# Stepwise changes to a nanobody against the Spo0A C-terminal domain

The target was the C-terminal domain of the sporulation initiation factor Spo0A from Clostridia.

Target sequence: MTKQEKAEGEHMRKVYRLIRQLGMTSKYKGYYYVAEAVMMSMELQDYPIKITKDIYPHLAKKFKSTPVNIEHDIRTVINVCWTANKETMDRIAGYPLRYRPTNSEFVDMLAYYLVQTEYEEEEEQNPLMGNPQFKACQNLSGGL

Starting nanobody, numbered sequentially along the chain: EVQLVESGGGLVQAGGSLRLSCVASGIGSSLNFAAWYRQPPGNERDWVATIRYGKPVYADSVKGRFTVSRDNAKNTLYLQMNSLEPEDTATYYCWDIIKEIWGQGTLVTVSS

Predicted complex (target, then binder):
């Protein structure tokens, strides 16, 4: 298993764990769409995500649906989370949300939260290393 | 194990400016995803501003007057407060959103 394949598998598990904490379940089609959308956003975090142009066409193809149905099904699960778990949504967003987030805002905030969580977990496990690929072979400073 | 320490509070006249700092000590806090809260005397803590990977968000009451920023090299979060009003009088707290850790606070008093 490549380093990239291992990282993607771990990201997908973390994504599903987070969306379950928000009250999403597999009974909603949007459960799978959000998970895939968040994964795509995490991979493109340095690139502004245009959800209509960058995400919906991919999801529609993968799940044999349409961009309109994808948008609707994602909005449906966001409404569920907003109604049932507003406090958790605010924590993930990092501030009190005044409005239910758009699909794009929701995907972006989940992706950012997960990326930041992963970054901080890696720093805790490797406190003196700035570059993990040197870890096993290093006879250098930071030979941690 | 991570500690947040705020500084820069003090007494200032209305219309004045202050810059608050929050320094993270210990391992595992980057302050890339952090917030400022404030607690006015006798009141609850109120959200002021959040920084999310360089993108700031502000409460309406401070928008246009306060600026949150971060210095990666110093692992320090800043709150620049301009055009201060007596209603800004509060103890200001730094909050690490991921670690869920509060700082100890720094008092800001704005006199009329």

Every structure and effect described here rests on a computed prediction of the interface, not on measurement.

## Step 1: Ile97 to Asp

Changing Ile97 to Asp in the binder's CDR3 was computed to be strongly unfavorable. The isoleucine had rested against target Gly94, and the variant could not be placed reliably on the target. Glycine leaves its backbone exposed to a neighboring side chain, and covering it with a carboxylate probably cost hydration without offering a compensating charge. The starting design remained the parent sequence.

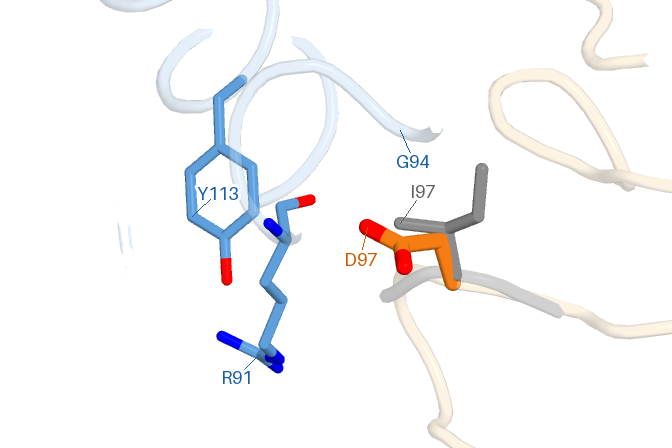
Ile97 to Asp near target Arg91, Gly94 and Tyr113, with the old side chain gray, the new one orange and target residues blue. The close-ups each come from a single predicted structure, whose polar contacts are dashed; the text counts only contacts that most of the models share.

## Step 2: Tyr53 to Ala

Tyr53 to Ala, in CDR2, was computed to be strongly favorable, and the variant became the parent sequence. Like the tyrosine, Ala53 lay against target Tyr112 and hydrogen-bonded to it through the binder backbone, so neither contact needed the ring.

Elsewhere, binder Lys99 gained contact with target Glu120, while binder Ser30 and Phe33 lost their contacts with target Gln116, and binder Arg52 lost a hydrogen bond to the target's Ala93 backbone. These exchanges did not explain so large a gain. The smaller side chain may have relieved crowding beside target Tyr112.

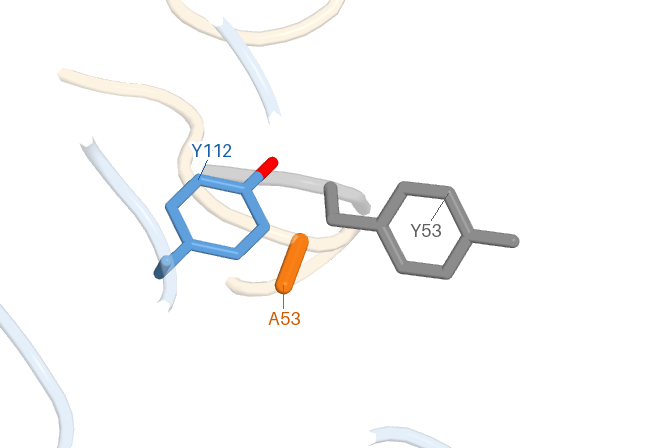
Tyr53 to Ala beside target Tyr112.

## Step 3: Gly28 to Asn and Glu100 to Arg

Together, Gly28 to Asn in CDR1 and Glu100 to Arg in CDR3 were computed to be highly unfavorable, leaving no dependable binding pose. In the parent sequence, Gly28 had only grazed target Glu120, Glu123 and Glu124, and Glu100 had lightly touched target Arg91. Bringing two arginines together could have caused repulsion, but the effects of the two changes could not be separated.

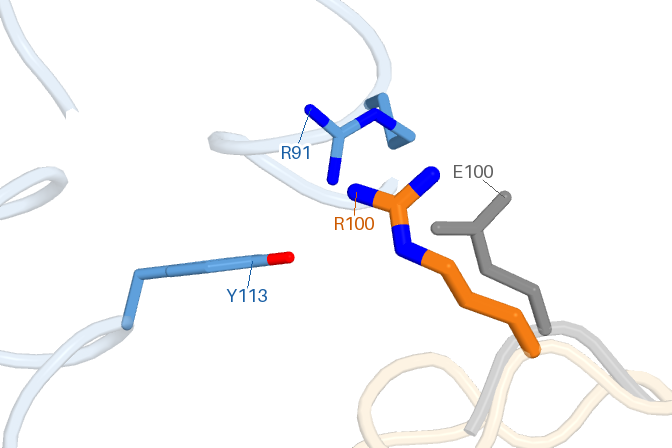
Glu100 to Arg near target Arg91 and Tyr113.

## Step 4: Phe33 to His

The CDR1 change Phe33 to His was computed to be very unfavorable. Phenylalanine had covered target Ala93, Gly94 and Tyr112. Histidine kept only the last of these and formed a hydrogen bond to the target's Ile92 backbone, while the backbone of binder Asn32 bonded to target Tyr112. The new bonds apparently did not repay the cost of putting a polar ring on a largely nonpolar patch.

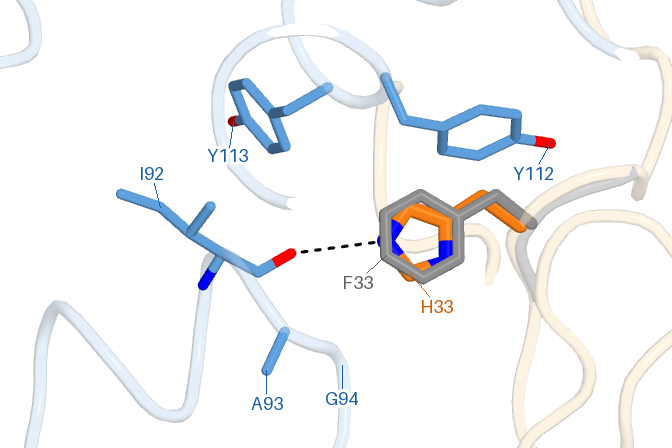
Phe33 to His among target Ile92, Ala93, Gly94, Tyr112 and Tyr113.

## Step 5: Phe33 to Leu

Phe33 to Leu was computed to be roughly neutral and was not kept. Leucine also retained only the contact with target Tyr112. The binder shifted, letting its Asn32 hydrogen-bond to target Gln116 and its Arg52 to the target's Met109 backbone. The contrast with histidine suggested that nonpolar character mattered more than aromaticity, although the new bonds may have compensated for lost packing.

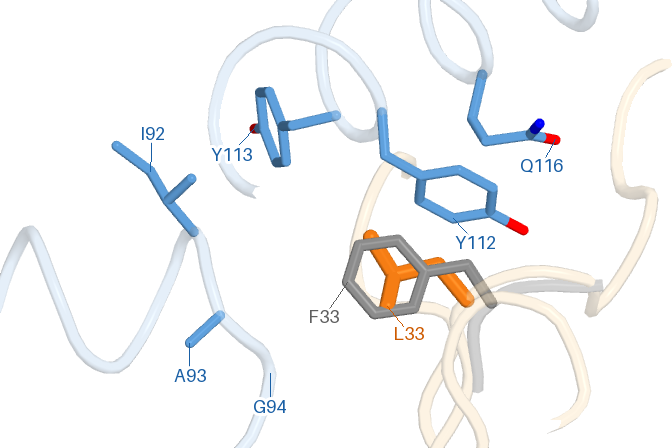
Phe33 to Leu near target Ala93, Gly94, Tyr112 and Gln116.

## Step 6: Thr50 to Ile and Ile98 to Gln

Pairing Thr50 to Ile in CDR2 with Ile98 to Gln in CDR3 was computed to be strongly unfavorable, and no credible complex emerged. Thr50 had hydrogen-bonded to the target's Gly94 backbone and touched both that residue and Tyr95. Ile98 had lain across target Tyr113, Gln116 and Glu120 on a helix. One change removed a hydroxyl and the other made a hydrophobic contact polar, so either could have been responsible.

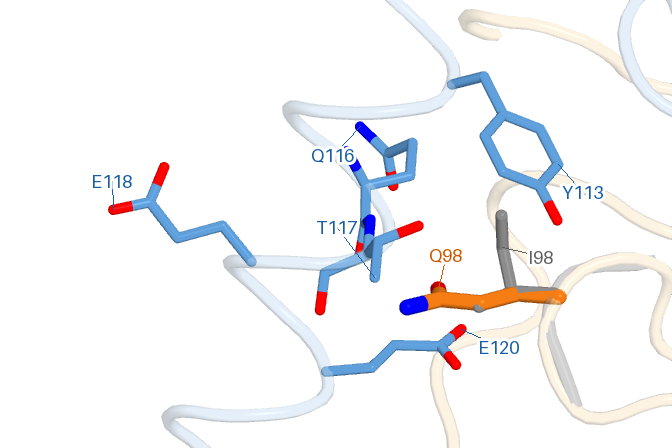
Ile98 to Gln beside target Tyr113, Gln116, Thr117 and Glu120.

## Step 7: Ile27 to Gln and Phe33 to His

Two CDR1 changes, Ile27 to Gln and Phe33 to His, were computed to be very unfavorable in combination. Gln27 touched target Pro127 as isoleucine had, and His33 again traded packing on target Ala93 and Gly94 for a bond to the Ile92 backbone. The pose moved, bringing binder Ser30 to target Tyr119 and Glu120. Since His33 alone had been very costly, little could be concluded about Gln27.

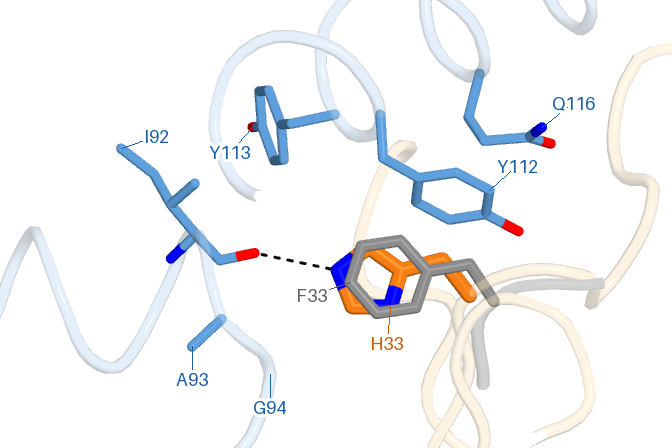
Phe33 to His near target Ile92, Ala93, Gly94 and Tyr112.

## Step 8: Gly54 to Glu and Val57 to Ile

Gly54 to Glu with Val57 to Ile, both in CDR2, was computed to be favorable, and the parent sequence took on both changes alongside Ala53. Neither residue at position 54 made lasting contact with the target. Ile57, like valine, sat against target Tyr95, and its extra carbon may have covered the ring better. Binder Ser30 also gained contact with target Tyr119 and binder Phe33 with target Gln116, while binder Thr50 left target Tyr95. Neither change was tested alone, so the credit belonged to the pair.

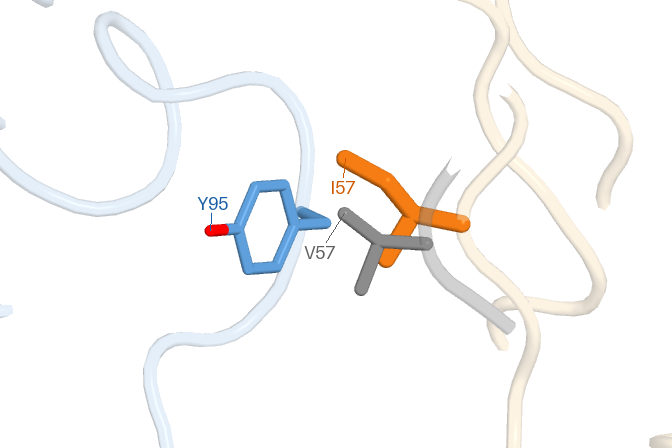
Val57 to Ile against target Tyr95.

## Step 9: Thr50 to Asp

On its own, Thr50 to Asp was computed to be highly unfavorable. Threonine had nestled against target Gly94 and hydrogen-bonded to its backbone, whereas the aspartate variant found no convincing pose. A hydroxyl can donate a hydrogen bond and a charged carboxylate cannot, which, together with the cost of burying a charge, probably accounted for the loss.

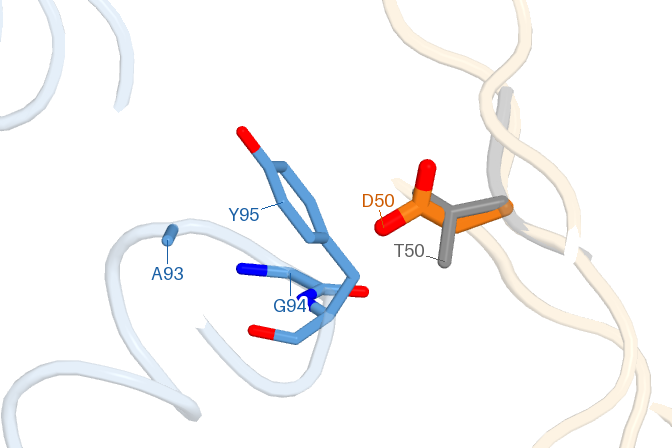
Thr50 to Asp beside target Ala93, Gly94 and Tyr95.

## Step 10: Lys55 to Arg

Lys55 to Arg, in CDR2, was computed to make essentially no difference and was set aside. Neither side chain engaged the target consistently, and the positive charge was preserved. Binder Ser30 lost its contact with target Tyr119 at no evident cost.

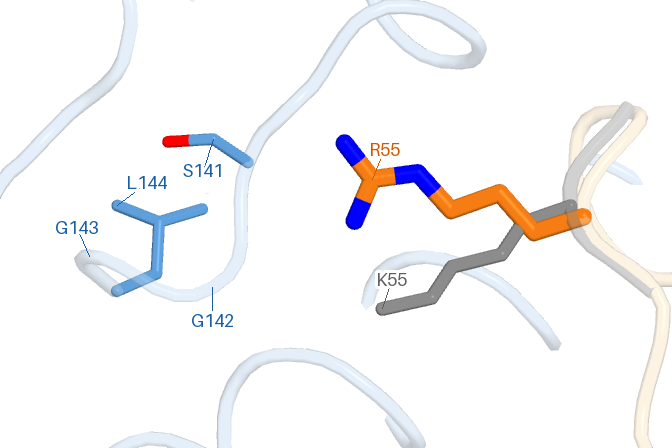
Lys55 to Arg, shown with target Ser141, Gly142, Gly143 and Leu144.

## Step 11: Ser30 to Tyr and Ile97 to Leu

The combination of Ser30 to Tyr in CDR1 and Ile97 to Leu in CDR3 was computed to be strongly unfavorable, and the binder's placement became uncertain. Ser30 had touched target Tyr119, and Ile97 target Gly94. A bulky tyrosine might have crowded the helix, or leucine's different branching might have fitted poorly against the glycine. This step could not distinguish the two.

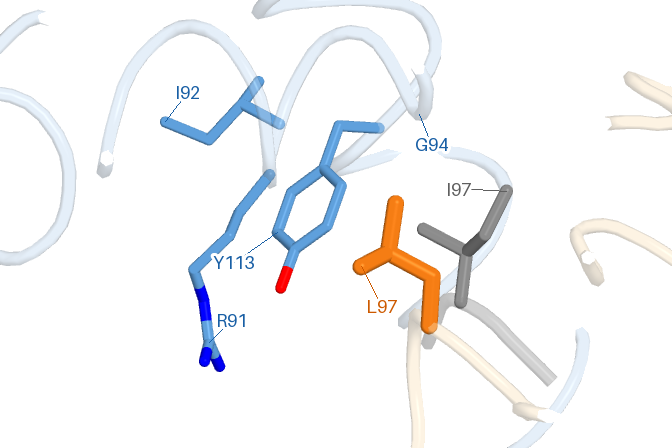
Ile97 to Leu near target Arg91, Ile92, Gly94 and Tyr113.

## Step 12: Ile27 to His and Thr50 to Val

Ile27 to His together with Thr50 to Val was computed to be unfavorable. Isoleucine had touched target Glu124 and Pro127; histidine kept only the proline and added a hydrogen bond to its backbone. Val50 lost threonine's bond and contact with target Gly94 and leaned on target Tyr95 instead. The binder shifted, and the salt bridge from its Arg52 to target Asp108 disappeared. Valine resembles threonine in shape, so the missing hydroxyl was a plausible cause, though His27 could have contributed.

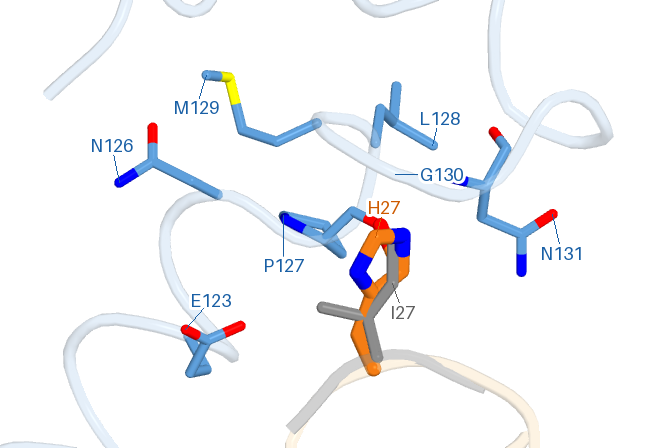
Ile27 to His near target Glu123, Asn126, Pro127 and Gly130.

## Step 13: Gly28 to Ser and Thr50 to Asp

Combining Gly28 to Ser with Thr50 to Asp was computed to be very unfavorable, again without a trustworthy pose. Gly28 had only skirted the target's glutamates, whereas Thr50 had held the bond to target Gly94. Asp50 had been enough to produce this result in step 9, so the effect of Ser28 stayed unknown.

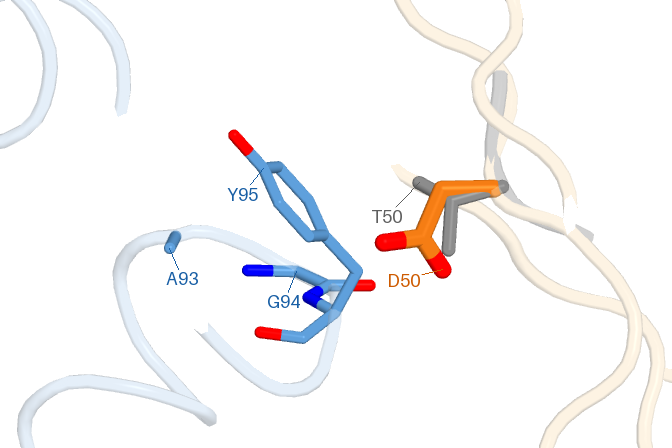
Thr50 to Asp near target Ala93, Gly94 and Tyr95.

## Step 14: Phe33 to Ala

Trimming Phe33 to Ala was computed to be highly unfavorable. The ring had spanned target Ala93, Gly94, Tyr112 and Gln116, but the methyl group scarcely reached Tyr112. Binder Ser30 and Asn32 gained hydrogen bonds to target Glu120 and Gln116, respectively, while binder Arg52 lost its salt bridge. Taken with the histidine and leucine variants, this suggested that position 33 needed both bulk and hydrophobicity.

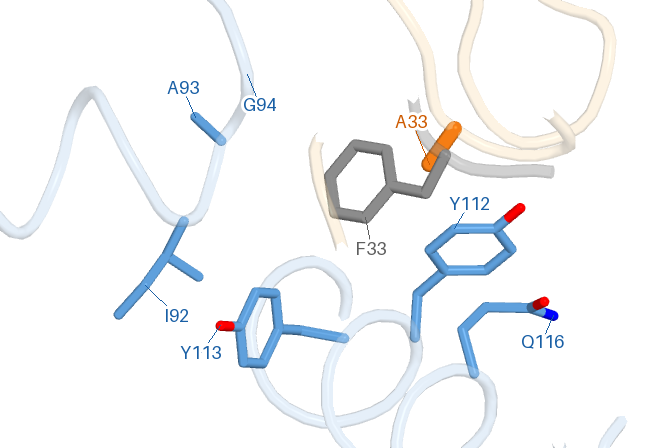
Phe33 to Ala among target Ala93, Gly94, Tyr112 and Gln116.

## Step 15: Pro56 to Leu and Ile97 to Val

Pro56 to Leu in CDR2 with Ile97 to Val in CDR3 was computed to be about neutral, and the parent sequence stood. Position 56 had no stable target contact either way, and Val97 preserved the packing on target Gly94, probably because it shares isoleucine's nonpolar, beta-branched shape. Binder Arg52 gained contact with target Met109, while binder Lys63 came near the like charge of target Arg98.

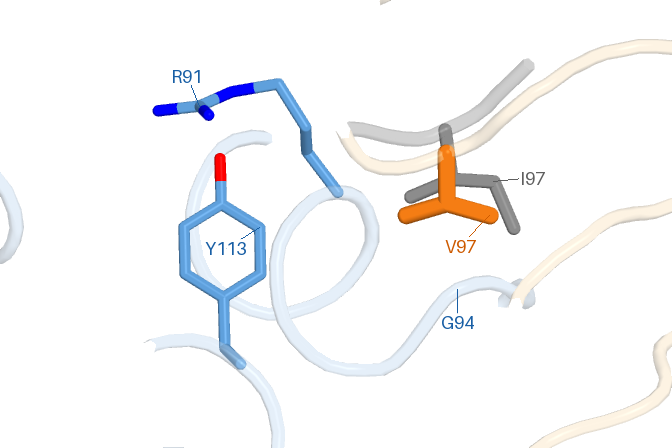
Ile97 to Val near target Arg91, Gly94 and Tyr113.

## Step 16: Gly28 to Pro

Gly28 to Pro was computed to have little effect and was not carried forward. Where glycine had brushed the target's glutamates, proline met target Gly130. Binder Ile27 lost target Pro127, binder Ser30 lost target Tyr119, and binder Lys99 lost its salt bridge to target Glu124. These peripheral contacts therefore seemed replaceable.

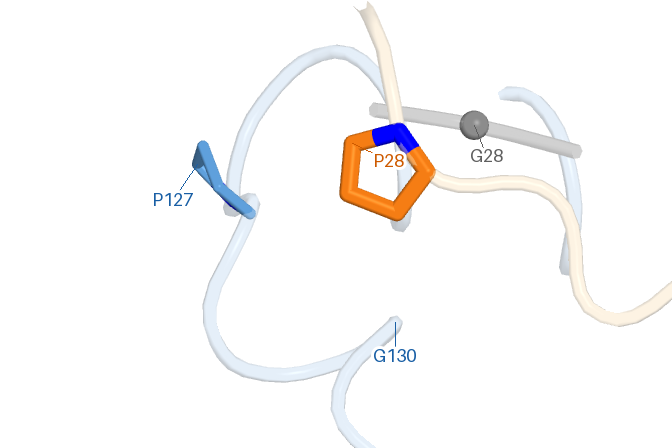
Gly28 to Pro near target Pro127 and Gly130.

## What the target wants from a binder

The best design came from step 8 and carried Tyr53 to Ala, Gly54 to Glu and Val57 to Ile. It was computed to be much more favorable than the start, with moderate confidence in its predicted interface.

Final sequence: EVQLVESGGGLVQAGGSLRLSCVASGIGSSLNFAAWYRQPPGNERDWVATIRAEKPIYADSVKGRFTVSRDNAKNTLYLQMNSLEPEDTATYYCWDIIKEIWGQGTLVTVSS

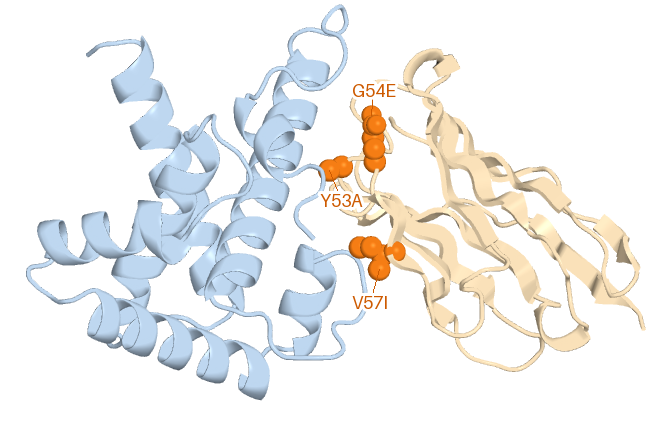
The final complex, with the target pale blue, the binder pale orange and the side chains that differ from the start as orange spheres.

The predictions favored close, mostly nonpolar coverage of the target's Ala93 to Pro96 stretch and the helix bearing Tyr112. On the binder, this meant a large hydrophobic residue at position 33 (Phe or Leu), threonine at 50 to bond with the target's Gly94 backbone, and Ile or Val at 97. They also favored alanine over tyrosine at 53 and, as a pair, Glu54 with Ile57, the latter against target Tyr95.

Binder Trp47 packed against target Tyr95 and Pro96, and binder Ile98 against the helix around target Tyr113. Salt bridges joined binder Arg52, Lys99 and Glu100 to target Asp108, Glu124 and Arg91, respectively, but none of these five binder positions was changed alone.

The predictions argued most clearly against aspartate at binder positions 50 and 97, both beside target Gly94, and against histidine or alanine at 33. Extra hydrogen bonds did not make up for losing the large nonpolar side chain there.